Student: What is the target, and where does the binder sit?

Tutor: It is a methyltransferase FkbM domain-containing protein from Alphaproteobacteria. The site spans helices, strands and loops, mixing hydrophobic and acidic residues.

Student: Here is the target: MNRRHIQFGEQDVALCGREGDSYFDHAAPDAPFAFAMRALPDGAVVFDVGSNIGMTAVVAAKSGASRVYAFEPDPSVFPFLLETIKANAAAVNAYNIALGAEERSLSFFSNPDSASASHLVTGDTLGHSPTGTVEMSTFDAFVKSHRIEAIDFIKIDVEGFEIDVLQGARDTIARFKPSLLVEFNAFTMVGFRDINPRDLLRLLREVFPYVYRFKDGQPQLIDSDGAALAFIHDNLVSAGCVDDLYCAFRPNSSSMN

And the starting minibinder, 81 residues long: MRWRFWRFMRRRGEGDEEEGFQYLLRLIERLEERLEKNPDDEKVKRTLEKLLDILIEYVERFGHPSSPDAELIERLIEVLE

Folding the sequences together gives this model.
């Protein structure tokens, strides 16, 4: 197990992982995540869905969160999440389960080159063999069973299962009206799930009154069907199929926050 | 997997749009490989059609087919034939 240190503002964050794992070698807070952390209220309750080795969970804890709930289904990654939490003495509760649309066991593919490319298997493997199984719950079931009384911010990065997480979180989002940072990854949605990327953006725009894309590190509101189409096109053609979207129930911009 | 690494490079001003385009080409290649293995895979065909529809709608709405858009549209049509 290797250690790597990163900086976020004045905070030092220790990461634990395996050298040669692409995420461990390269992970650092990016502009969308930094924006979300600047918007985080003091004492926030944070859910980090797809926490990987714990970078985002620990940065959230050091950015003023009172509690972080972190979810990482990959059993080969979860031990590093636990070690990262320990190395930072971070206020993070970690769970080795997936959140999705229903409770069940699913097959799981672990990517030997990058933990961030690991994914749940639901049909065509695209030439990959499953490496194990994971337990899945819904966000709503977790909130009820753990008697969660506040949620201010949710991060979702689950490699093509973002729609499923959101479908299992309908009551939670309606109740707590959290802000959301969600990965928009056409490569995993199309390549692993045969999902139209427009379906995720449509769902987000139906649920959240404010949905922001990031251009050159700056939030830009998606406020029309034309802007929505342009985002999907740019994601596919220019952005390497990977973006983040910041979603909120109150308006937000870099100039106002 | 290089798409997350490319994203870090792009946001730091080190990646470019042409490198990003190559990830879309890899995605299309993966779908083509699935059709080679199972030419009757209707789910993959519908997925490719939805990608094609996005590109066509974009070109129709904004009126300026770029070289990458036109090439992608032609490639997707050929794959679906």
């Amino acid at each position: 197990m290797n250690r790597r240190h990163i900086q976020f503002g004045e905070q030092d964050v220790a990461l634990c992982g395996r050298e040669g794992d692409s995420y461990f070698d390269h992970a650092a807070p990016d502009a969308p995540f930094a924006f979300a952390m600047r918007a985080l209220p003091d004492g926030a309750v944070v859910f980090d869905v797809g926490s990987n080795i714990g970078m985002t969970a620990v940065v959230a804890a050091k950015s003023g969160a009172s509690r972080v709930y972190a979810f990482e289904p990959d059993p080969s990654v979860f031990p590093f999440l636990l070690e990262t939490i320990k190395a930072n003495a971070a206020a993070v509760n970690a769970y080795n389960i997936a959140l999705g649309a229903e409770e069940r066991s699913l097959s799981f593919f672990s990517n030997p080159d990058s933990a961030s490319a690991s994914h749940l298997v639901t049909g065509d493997t695209l030439g990959h063999s499953p490496t194990g199984t994971v337990e899945m719950s819904t966000f709503d079931a977790f909130v009820k069973s753990h008697r969660i009384e506040a949620i201010d911010f949710i991060k979702i990065d689950v490699e093509g299962f973002e729609i499923d997480v959101l479908q299992g979180a309908r009551d939670t989002i309606a109740r707590f009206k959290p802000s959301l940072l969600v990965e928009f990854n056409a490569f995993t949605m199309v390549g692993f799930r045969d999902i139209n990327p427009r379906d995720l953006l449509r769902l987000l725009r139906e649920v959240f009154p404010y949905v922001y894309r990031f251009k050159d590190g700056q939030p830009q509101l998606i406020d029309s069907d034309g802007a929505a189409l342009a985002f999907i096109h740019d994601n596919l053609v220019s952005a390497g199929c990977v973006d983040d979207l910041y979603c909120a129930f109150r308006p937000n911009s870099s100039s106002m926050n | 997997m290089r798409w997350r690494f490319w994203r870090f490079m792009r946001r730091r001003g080190e990646g470019d749009e042409e490198e990003g385009f190559q990830y879309l080409l890899r995605l299309i290649e993966r779908l083509e490989e699935r059709l080679e293995k199972n030419p009757d895979d209707e789910k993959v065909k519908r997925t490719l059609e939805k990608l094609l529809d996005i590109l066509i709608e974009y070109v129709e709405r904004f009126g300026h087919p770029s070289s990458p858009d036109a090439e992608l549209i032609e490639r997707l049509i050929e794959v679906l034939e």

Tutor: Every structure and binding outcome here is a computed prediction, not a measurement. Each variant is compared with the reference, the best design so far, and all mutations are in the binder.

Student: Verdict on Y58N?

Tutor: Predicted to be strongly detrimental. In helix 3, Y58 lies against target L229, A230 and H233, while asparagine reaches only H233. The large ring probably supplies surface coverage that a short polar side chain cannot.

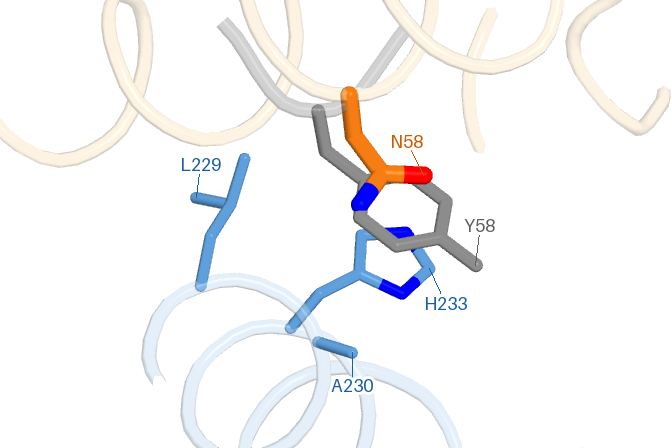
Y58N beside target L229, A230 and H233, with the old side chain gray, the new one orange and target residues blue. Throughout, dashed lines are the polar contacts of just the one model drawn; only those that persist from model to model count as bonds in the text.

Student: Does Y23V weaken or strengthen the grip?

Tutor: It strengthens the predicted grip and becomes the reference. This helix 2 position keeps target G240 and adds F187, so a compact hydrophobic group may fit better. Elsewhere, binder F8 gains target S22 and Y23, while binder R34 loses its salt bridge to target D124.

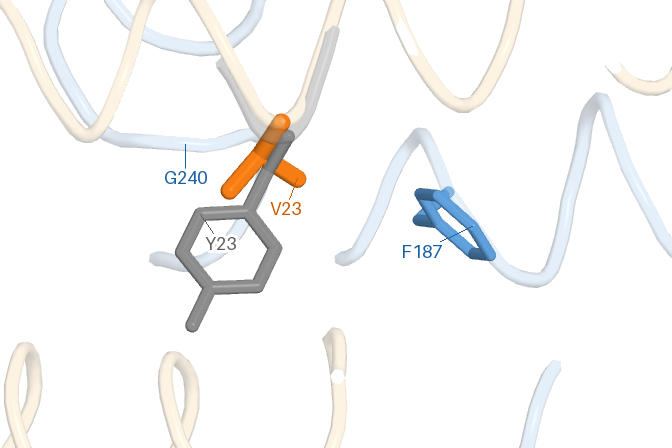
Y23V with target F187 and G240.

Student: I'm considering ordering W6T/L51Q. Does it bind better or worse than the reference?

Tutor: Far worse, by prediction. In helix 1, threonine loses tryptophan's contacts with target A239 and G240. In helix 3, glutamine keeps target V190 but loses L236, plausibly because an amide suits that hydrophobic patch poorly. The binder shifts, and its W3 leaves target F187, T188 and F192. Neither mutation can be blamed alone.

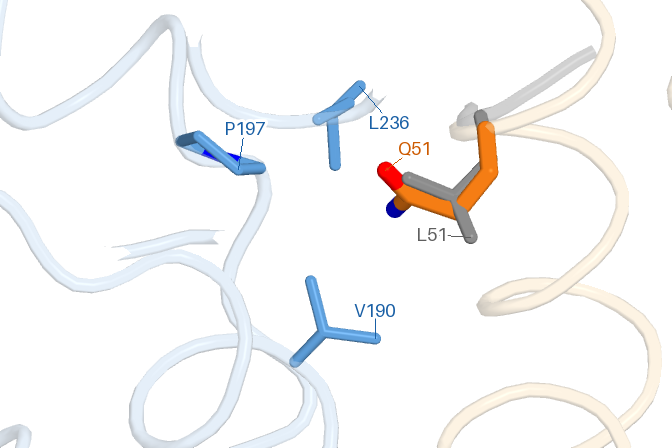
L51Q with target V190, P197 and L236.

Student: What is the verdict on W3Y?

Tutor: Neutral in the model. W3, in helix 1, rests against target F187, T188 and F192. Tyrosine keeps F187, adds V242 and hydrogen-bonds to N185, which may offset the smaller ring. The reference keeps tryptophan.

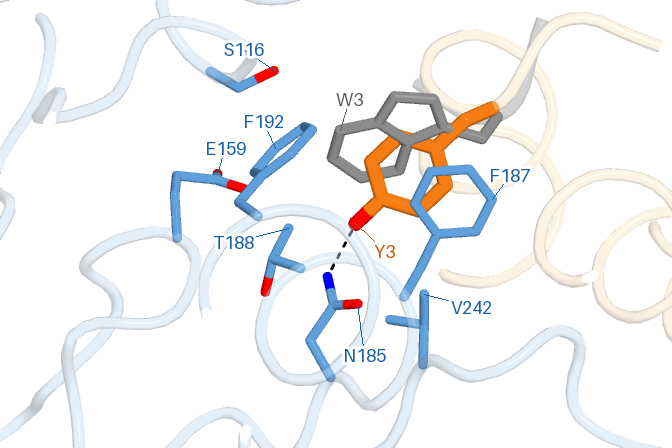
W3Y with target N185, F187, T188, F192 and V242.

Student: Does F8R loosen or tighten the hold?

Tutor: Neither; the predicted hold is essentially unchanged. F8, in helix 1, touches target S22, Y23 and H26, whereas arginine only grazes V242. Binder R7 also loses salt bridges to target D157 and E159. The contacts don't explain why this costs so little.

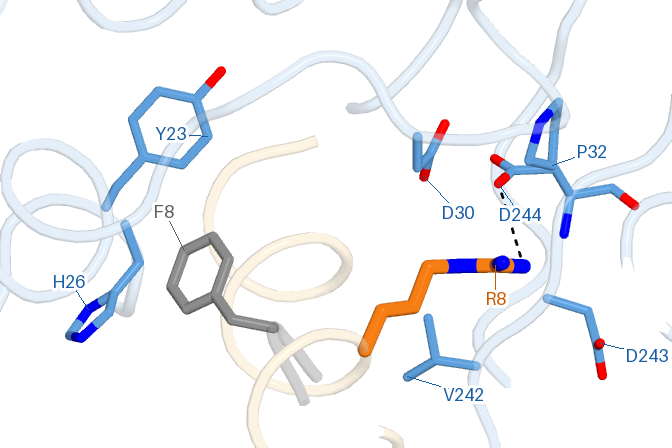
F8R with target Y23, H26, V242 and nearby residues.

Student: Would R11N/L55Y bind better or worse?

Tutor: Worse; predicted binding drops. R11, in helix 1, forms salt bridges with target D30, E183 and D244, but asparagine scarcely reaches D30. In helix 3, tyrosine presses against target H233, L236 and V237, where leucine made little contact. Losing the positive charge is a plausible cause, though the pair doesn't isolate it.

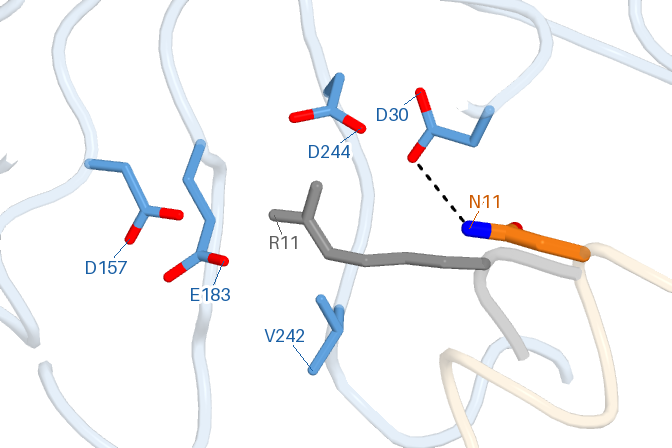
R11N with target D30, D157, E183, V242 and D244.

Student: Verdict on G15L/I54T?

Tutor: Predicted to be beneficial, so both join Y23V in the reference. Loop residue G15 has no lasting target contact, and leucine just brushes A239 and G240. In helix 3, threonine keeps target R198 but gives up I232 and L236. Binder R10 gains target V242, and binder L31 gains target V190. The benefit might come from these indirect adjustments, but neither mutation earns separate credit.

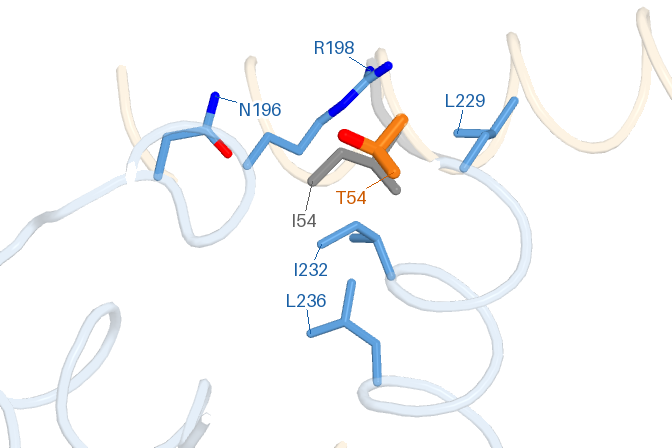
I54T with target N196, R198, L229, I232 and L236.

Student: On this reference, does W3Y weaken or strengthen the grip?

Tutor: Neither, the prediction says again. Tyrosine keeps target F187 and T188 and trades F192 for a hydrogen bond to N185. Either aromatic side chain seems to serve.

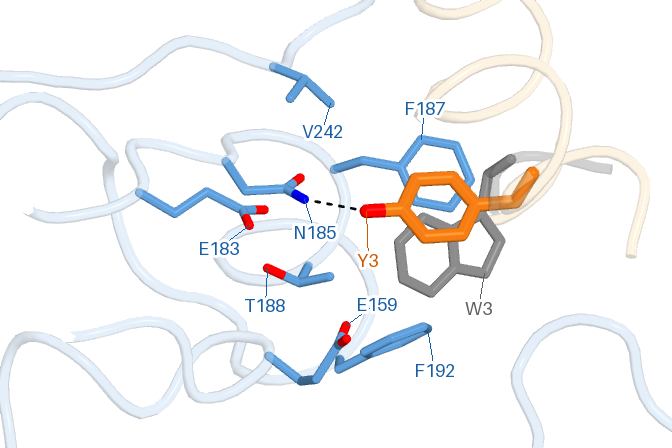
W3Y among target N185, F187, T188 and F192.

Student: If I order D16N, should I expect better or worse binding?

Tutor: Expect about the same. Aspartate and asparagine both merely skim target S238 from a binder loop, so the charge probably matters little.

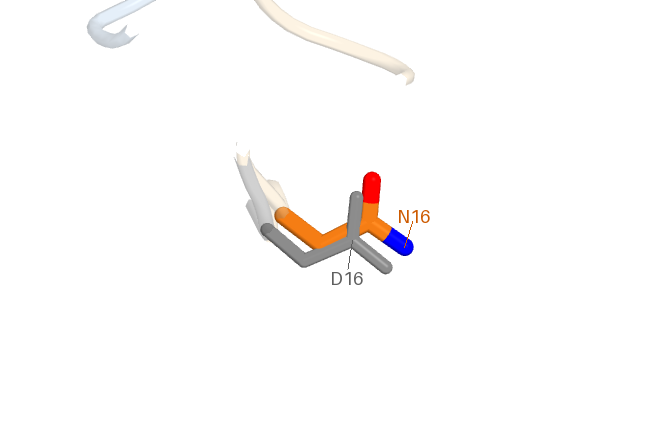
D16N, with no target residue close enough to be drawn.

Student: And the verdict on R4T?

Tutor: Neutral, as computed. R4, in helix 1, lies against target S116 and A117, hydrogen-bonds to the S116 backbone and pairs with E159. Threonine only grazes target S22, S114 and S116. The contacts don't account for this tolerance, a reminder that a well-connected residue can be dispensable.

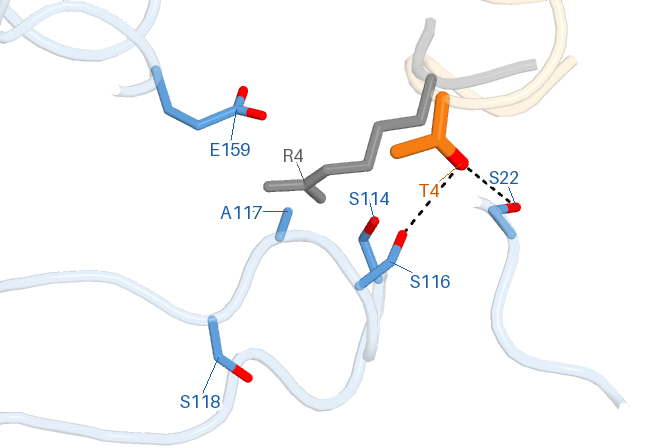
R4T with target S22, S114, S116, A117 and E159.

Student: Does combining W3Y/F8R weaken or strengthen the hold?

Tutor: Neither; the modelled hold hardly changes. Binder Y3 loses target F192 but adds A117 and hydrogen bonds to E159 and N185. Binder R8 loses target Y23, keeps H26 and hydrogen-bonds to S22. New polar contacts may balance the lost aromatic packing.

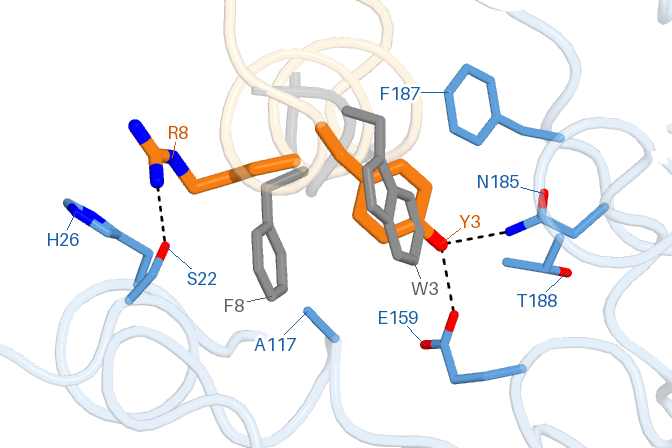
W3Y/F8R with target S22, H26, A117, E159, N185, F187 and T188.

Student: I'm weighing F8L. Better or worse than the reference?

Tutor: Predicted to be about the same. Leucine keeps target H26 while losing S22 and Y23. Together with the arginine variants, this suggests that position 8 needs no ring.

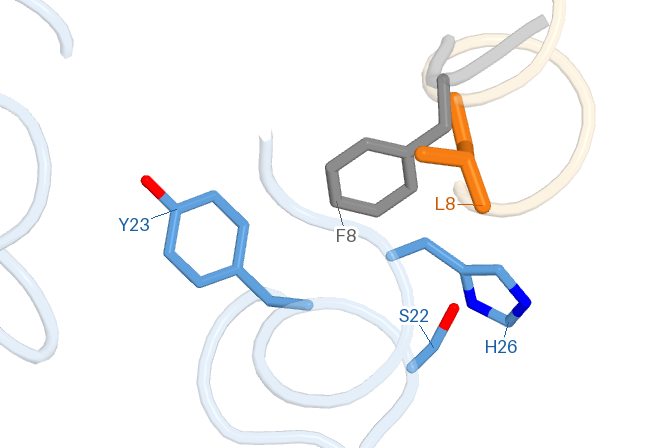
F8L with target S22, Y23 and H26.

Student: Verdict on R34K?

Tutor: Neutral by prediction. This helix 2 position keeps its salt bridge to target D194, and lysine adds a hydrogen bond to the target's G191 backbone. The two positive side chains appear interchangeable here. None of these neutral variants is carried forward.

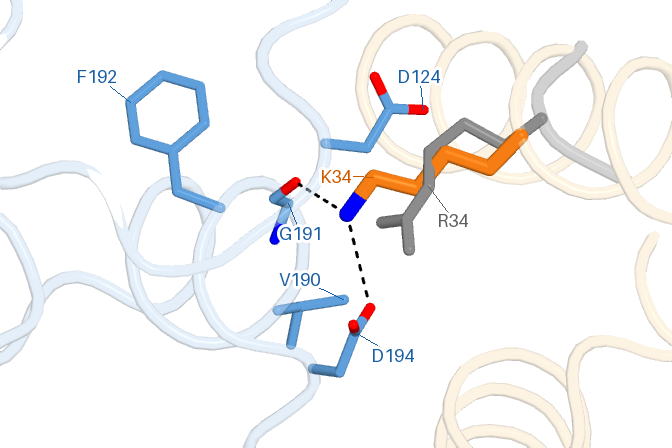
R34K with target G191, D194 and nearby residues.

Student: Does V44A/H64Y weaken or strengthen the grip?

Tutor: It greatly weakens the predicted grip. V44, in helix 3, only brushes target D194, and loop position 64 makes no lasting target contact with either side chain. Yet the binder shifts, leaving A44 grazing target V242. Binder F8 loses target S22 and Y23, and binder R30 loses target F192. Altered packing within the binder is possible, but the contacts identify neither cause nor culprit.

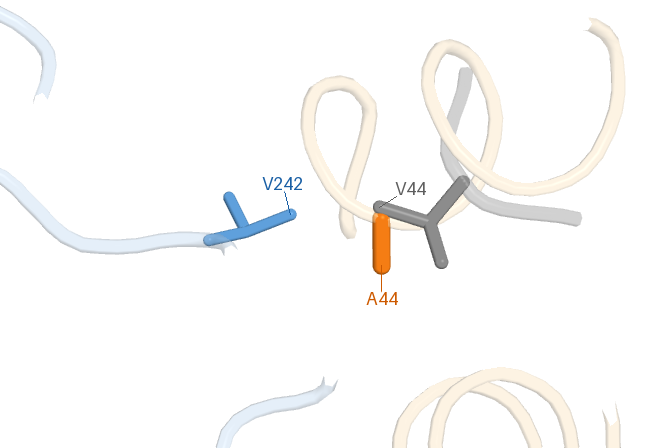
V44A with target V242, the old binder laid onto the new pose.

Student: I'm deciding whether to order R12E/F62L. Better or worse?

Tutor: Worse; binding is expected to drop. In helix 1, glutamate settles against target H26, which arginine hardly reaches. In helix 3, leucine keeps target G226 and adds L229 and A230. However, binder R10 loses its hydrogen bond to the target's A239 backbone, and binder E17 and R61 lose target S238 and G226, respectively. Reversing a charge near an acidic surface may hurt, but the two effects can't be separated.

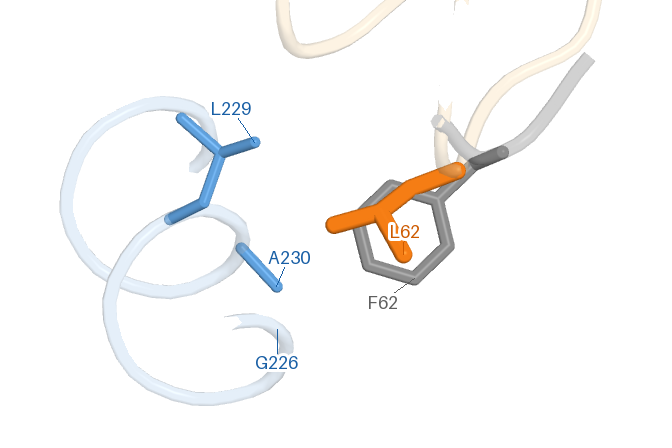
F62L with target G226, L229 and A230.

Student: Which design comes out best overall?

Tutor: G15L/Y23V/I54T, predicted to bind far better than the start, with a confidently modelled interface: MRWRFWRFMRRRGELDEEEGFQVLLRLIERLEERLEKNPDDEKVKRTLEKLLDTLIEYVERFGHPSSPDAELIERLIEVLE

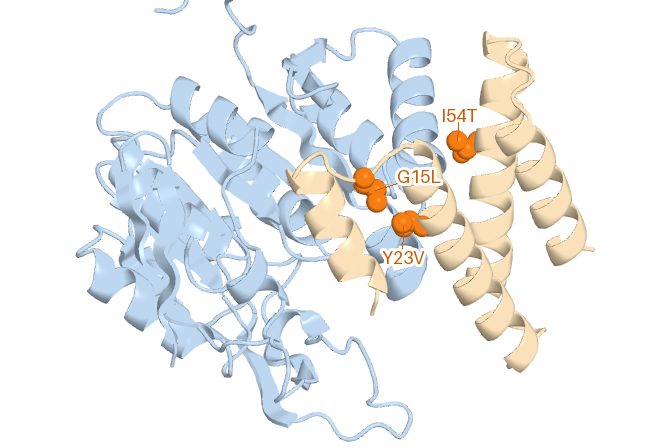
The final complex, with the target pale blue, the binder pale orange and side chains that differ from the start as orange spheres.

Student: What does this target want from a binder?

Tutor: The predictions favor a hydrophobic center flanked by complementary charges. Binder V23, L24, L27, L31 and L51 together cover target F187, V190, L236 and V237. The clearest evidence supports compact valine over tyrosine at 23, and a large ring at 58 against target L229, A230 and H233. L15 and T54 are favored as a pair.

In helix 1, the favored design places R7, R10 and R11 against target D30, D157, E183, D243 and D244, and an aromatic residue at 3 against target F187. Elsewhere, arginine or lysine at 34 meets target D194, and binder E57 meets target R198, though many of these contacts are never probed alone. Binder positions 4, 8 and 16 tolerate the replacements tried.

The predictions argue against shrinking Y58 to asparagine. Less certainly, because the evidence comes from pairs, they discourage making W6 or L51 polar, removing positive charge at 11 or 12, and assuming that positions with little target contact, such as 44 and 64, are free to change.